The starting design was a 63-residue minibinder modelled against an HD domain-containing protein from Actinomycetota, with two helices and their flanking loops lying across a largely helical surface.

Target sequence: MTIPGLVAWSEATAERLLSPLGRRWEHVRQVAALADLVGAAFAADHGTLVAAAYLHDVGYAPSLALEGFHPLDGARFVRDQGHERLARLVAHHSGARFEAKLRGYGDYLDEFPFEDSDLDRALTYCDLTTGPRGTRLTLEQRVKEIMDRYGSGHVTPRAILQGVPDFERAVSETERLVEHAGVVINGSQALSR

Starting binder sequence: MRKSLFSKSFRKELKKYLKQILKESEQGKFYLSDDDDDDDYSEYYPGGPIEIEDFSEEFWNLL

The binder's N-terminal loop hydrogen-bonded to target Glu140 and Glu168 and set Phe6 against target Leu139, Glu140 and Val164. Its first helix gathered Phe10, Leu14 and Tyr17 around target Met147, while its Phe55, Phe59 and Leu62 covered the stretch from target Leu161 to Glu168. All structures were predicted, and all binding outcomes were computed from them rather than measured.

The first candidate combined Glu13→Trp and Glu24→Gln, and predicted binding held steady. Tryptophan exchanged a salt bridge with target Lys144 for packing against Lys144 and Met147, while glutamine kept the hydrogen bond to target Ser152 but lost the salt bridge to Arg158. The pose shifted, and neither charge pair seemed essential. The starting design remained the running best.

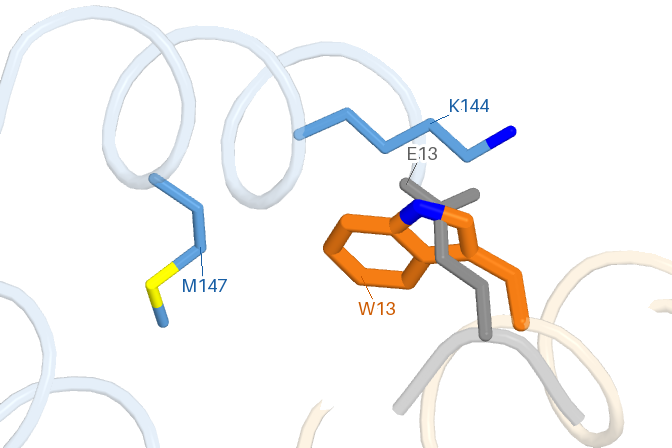
Glu13→Trp beside target Lys144 and Met147, with the old side chain in gray, the new one in orange and target residues in blue. Only one of the repeated predictions is pictured each time, with dashes for its possible hydrogen bonds; the text counts only contacts that most of the models share.

When Lys3→Phe and Phe55→Leu were introduced, predicted affinity fell. Phe3 only grazed target Glu168, and the smaller leucine at loop position 55 retained target Gln162 but no longer reached Leu161. Reduced cover of that hydrophobic residue was a plausible cause.

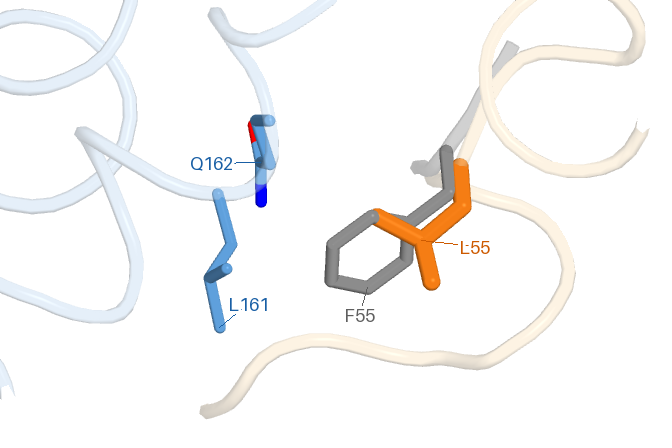
Phe55→Leu beside target Leu161 and Gln162.

Phe10→Ile with Ser56→Leu gave what was predicted to be a far worse binder. Phe10 had rested among target Glu140, Val143, Lys144 and Met147, whereas Ser56 hardly met the target. The candidate could not be placed reliably, leaving no new contacts to examine, but a β-branched side chain may have been a poor substitute for the flat ring.

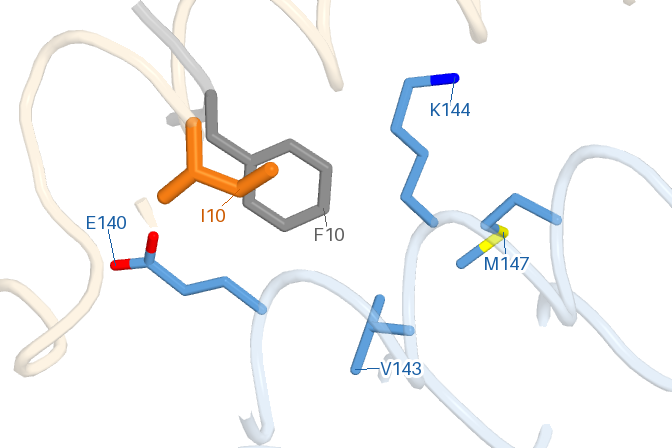
Phe10→Ile with target Glu140, Val143, Lys144 and Met147.

For Tyr45→Asn and Pro46→Asp, the computed result was little change in binding. Both loop positions had merely brushed the target around Leu102 and Arg103, and their polar successors only skimmed Arg103, so there was probably little to lose. Neither was retained.

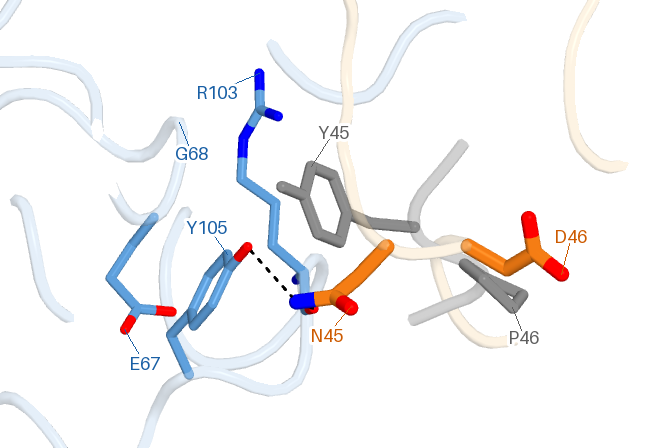
Tyr45→Asn and Pro46→Asp near target Glu67, Gly68, Arg103 and Tyr105.

With Phe10→Tyr and Ser33→Leu in the binder, modelled affinity dropped. Position 33 made no lasting contact in either form. Tyr10 kept three of the ring's neighbours but lost target Met147, as did binder Leu14. The first candidate had tolerated those same losses, so the difficulty may instead have lain in accommodating a polar hydroxyl.

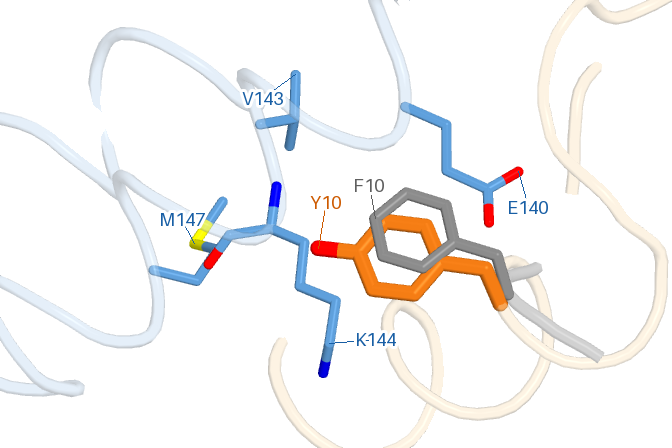
Phe10→Tyr with target Glu140, Val143, Lys144 and Met147.

Leu18→Val with Leu32→Gly yielded a better binder by prediction. Neither leucine had engaged the target steadily, and afterwards only Val18, in the first helix, lightly touched target Leu161. Elsewhere, hydrogen bonds appeared from binder Tyr17 to the target Met147 backbone and from the binder Gly48 backbone to target Arg158. The benefit therefore seemed indirect, perhaps because smaller residues let the chain settle. This candidate became the running best.

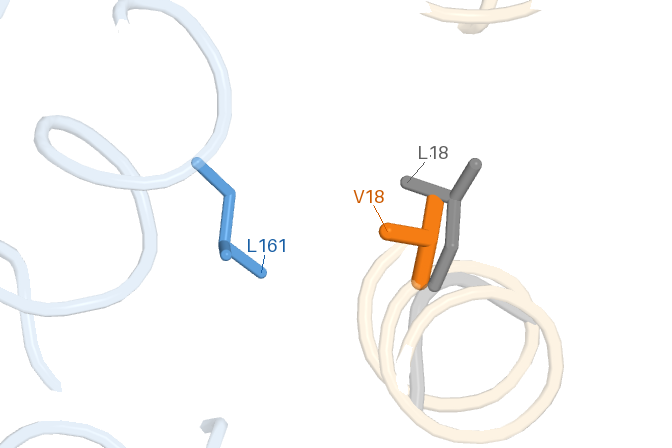
Leu18→Val near target Leu161.

The verdict on Glu24→Asp and Glu58→Arg was that predicted binding stayed level. The shorter aspartate still hydrogen-bonded to target Ser152 but gave up Arg158. In the second helix, charge reversal moved the salt bridge of position 58 from target Arg169 to Asp166 while preserving packing on Pro165. With a shift in pose, this surface apparently accepted either charge. The running best was unchanged.

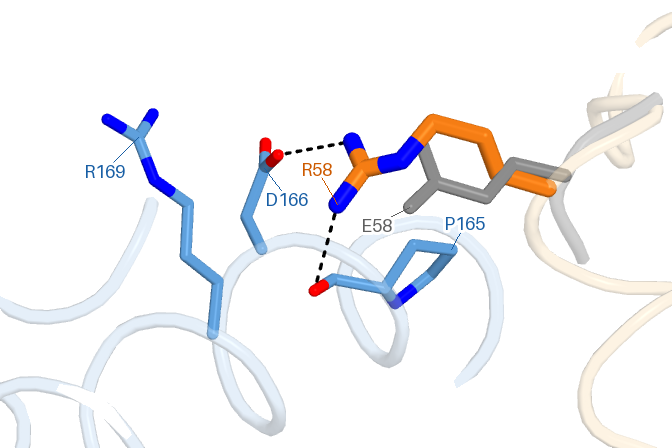
Glu58→Arg with target Pro165, Asp166 and Arg169.

When Leu14→Ile and Ile50→Val were added, predicted affinity rose. Ile14 kept target Leu161 but left Met147, the loop residue Val50 still packed against target Leu102 and Arg158, and binder Asp54 gained contact with target Gln162. These modest differences did not clearly explain the improvement. Both replacements were carried forward.

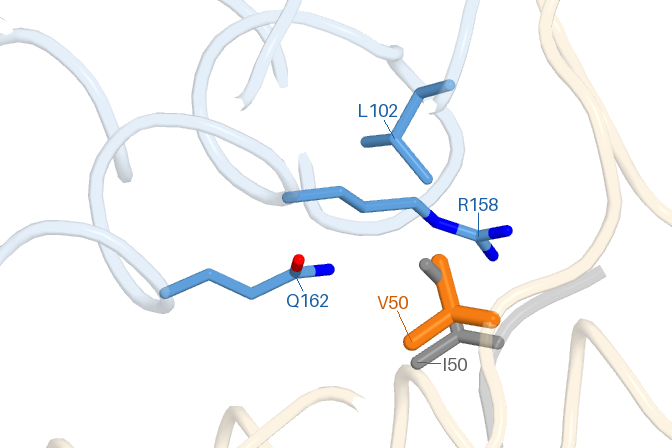
Ile50→Val with target Leu102, Arg158 and Gln162.

The candidate bearing Phe6→Met and Ser7→Val was computed to be a much poorer binder. Phe6 had packed on target Leu139, Glu140 and Val164, and Ser7 had bonded to Glu140 through both backbone and hydroxyl. Neither successor held a stable contact, the pose moved, and binder Ser4 and Leu5 released target Glu168. Removing ring and hydroxyl together probably unfastened the N-terminal loop.

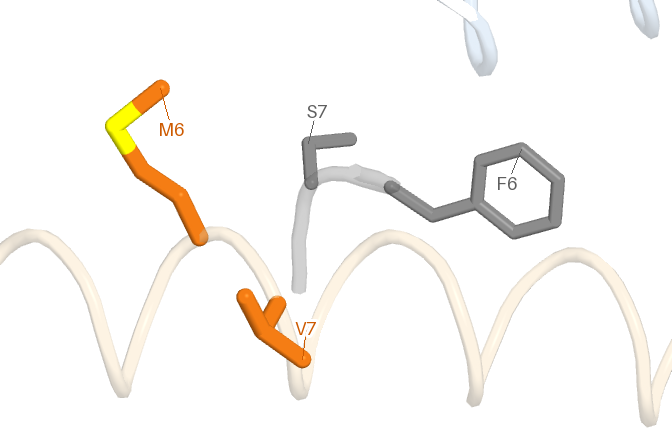
Phe6→Met and Ser7→Val, with the old binder laid onto the new pose.

For Asp54→Glu and Glu58→Val, predicted binding deteriorated. The longer acid at loop position 54 paired with target Arg158 instead of Lys101, while Val58 stayed against target Pro165. Binder Tyr17 also rearranged its hydrogen bonds to the target backbone. Either the redirected salt bridge or valine's low helix propensity could have contributed.

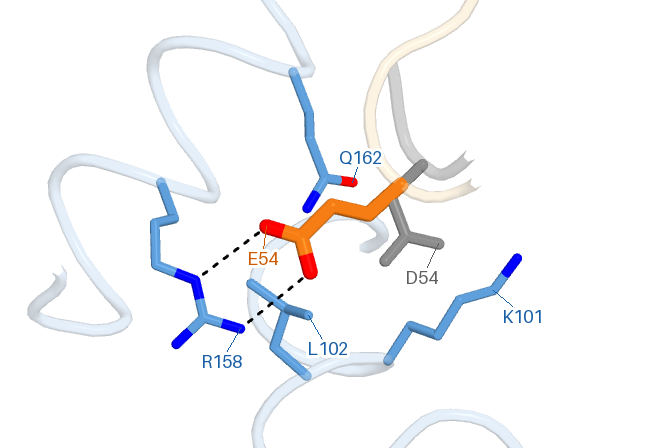
Asp54→Glu with target Lys101, Leu102, Arg158 and Gln162.

Once Phe10→His, Tyr45→Phe and Glu58→Lys were introduced, expected affinity fell sharply. No dependable pose emerged. Because arginine had been tolerated at position 58 and asparagine at 45, suspicion fell mainly on the smaller, more polar histidine, which seemed ill suited to target Val143 and Met147.

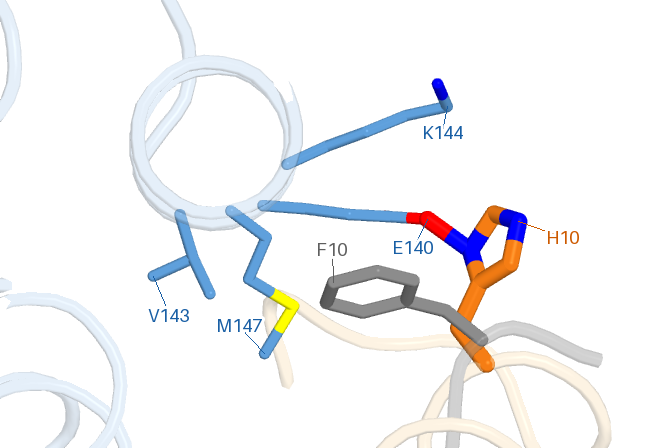
Phe10→His with target Glu140, Val143, Lys144 and Met147.

Tyr17→Phe, Tyr41→Ser and Gly48→Val together gave a stronger predicted binder. Phe17 surrendered tyrosine's hydrogen bonds to the target backbone, but kept its packing on target Met147, Ser152, Pro157 and Leu161 and added Gly151. Val48 exchanged a backbone hydrogen bond with target Leu102 for packing against it. Position 41 remained without a steady partner, yet nearby binder Asp40 gained a salt bridge to target Arg24, and binder Glu43 settled against target Gly68 and Phe69. Better seating of this acidic loop may have helped, although no single replacement could be credited. All three entered the running best.

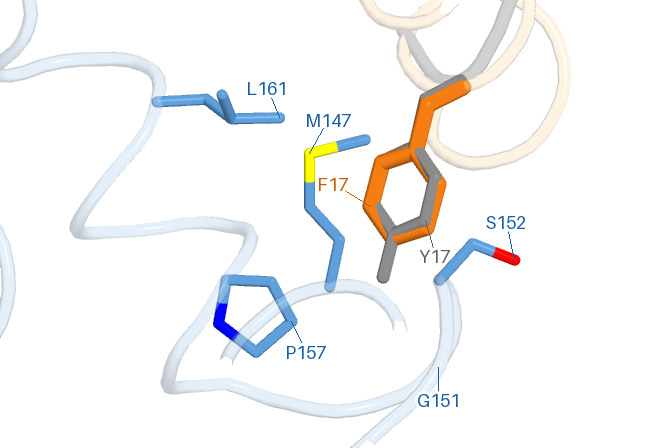
Tyr17→Phe with target Met147, Gly151, Ser152, Pro157 and Leu161.

The outcome for Phe10→Leu, Phe55→Met and Glu58→Asp was a large decline in predicted binding. Leu10 lost target Val143 and Met147, Met55 preserved its predecessor's partners, and Asp58 lost the salt bridge to target Arg169. Binder Glu43 also left target Gly68 and Phe69. Among these changes, the lost packing at position 10 suggested that leucine could not span the site as phenylalanine had.

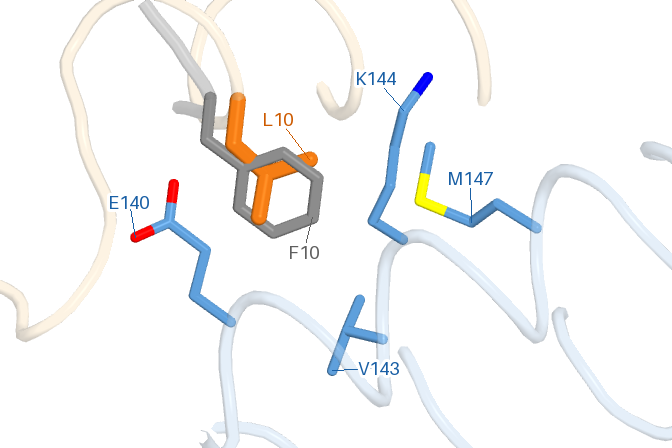
Phe10→Leu with target Glu140, Val143, Lys144 and Met147.

When the binder received Glu24→Tyr and Asp40→Ala, computed affinity decreased. Tyr24 leaned on target Ser152 without glutamate's hydrogen bonds to Ser152 and Gly153. Alanine removed the salt bridge to target Arg24 and the hydrogen bonds to target Tyr60 and Tyr150, and binder Glu43 lost contacts as well. Either set of polar interactions might have accounted for the decrease.

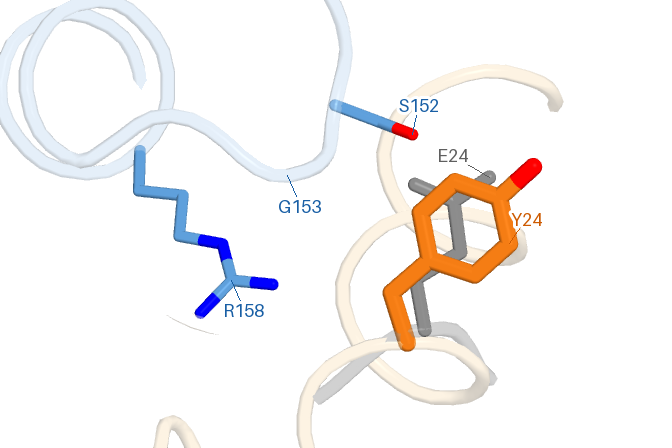
Glu24→Tyr with target Ser152, Gly153 and Arg158.

Phe6→Tyr with Tyr31→Val was predicted to be a roughly neutral change. Tyr6 preserved the ring's packing, added target Glu168 and hydrogen-bonded to the target Val164 backbone. Val31 kept its backbone pairing with target Gly153, though not with Val155. Retaining the ring at one position and a main-chain contact at the other probably sufficed. Neither replacement was adopted.

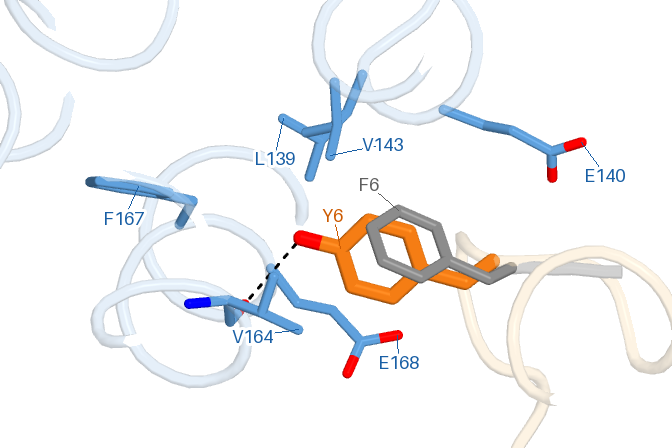
Phe6→Tyr with target Leu139, Glu140, Val143, Val164, Phe167 and Glu168.

The best design overall was the twelfth candidate, which carried Leu14→Ile, Tyr17→Phe, Leu18→Val, Leu32→Gly, Tyr41→Ser, Gly48→Val and Ile50→Val. Its interface was confidently modelled, and it was predicted to bind far better than the starting design.

Final binder sequence: MRKSLFSKSFRKEIKKFVKQILKESEQGKFYGSDDDDDDDSSEYYPGVPVEIEDFSEEFWNLL

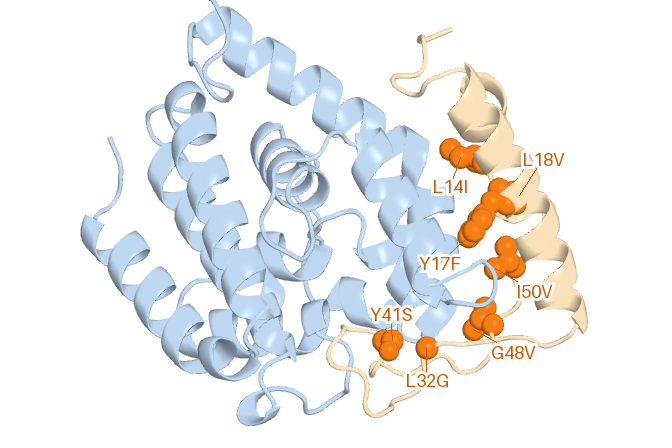
The final complex, with the target in pale blue, the binder in pale orange and side chains that differ from the start as orange spheres.

For this target, the predictions favored aromatic coverage of the surface running from Leu139 through Met147 and Leu161 to Pro165, although replacements always came in groups and individual preferences remained inferences. On the binder, this meant phenylalanine at position 10, where every candidate with an alternative fared worse, and phenylalanine or tyrosine at 6 beside a hydrogen-bonding Ser7. Phenylalanines at 17, 55 and 59 completed the cover, with compact aliphatic residues at 14, 18, 48 and 50. Around this core, the favored designs offered target Ser152 a hydrogen-bond partner at position 24, and placed aspartates at 40 and 54 opposite target Arg24 and Lys101. Binder positions 13, 31 and 58 allowed some variation. The predictions argued chiefly against altering Phe10, stripping the N-terminal loop of its ring and hydroxyl, shrinking Phe55 to leucine, or removing the polar contacts at 24 and 40 together.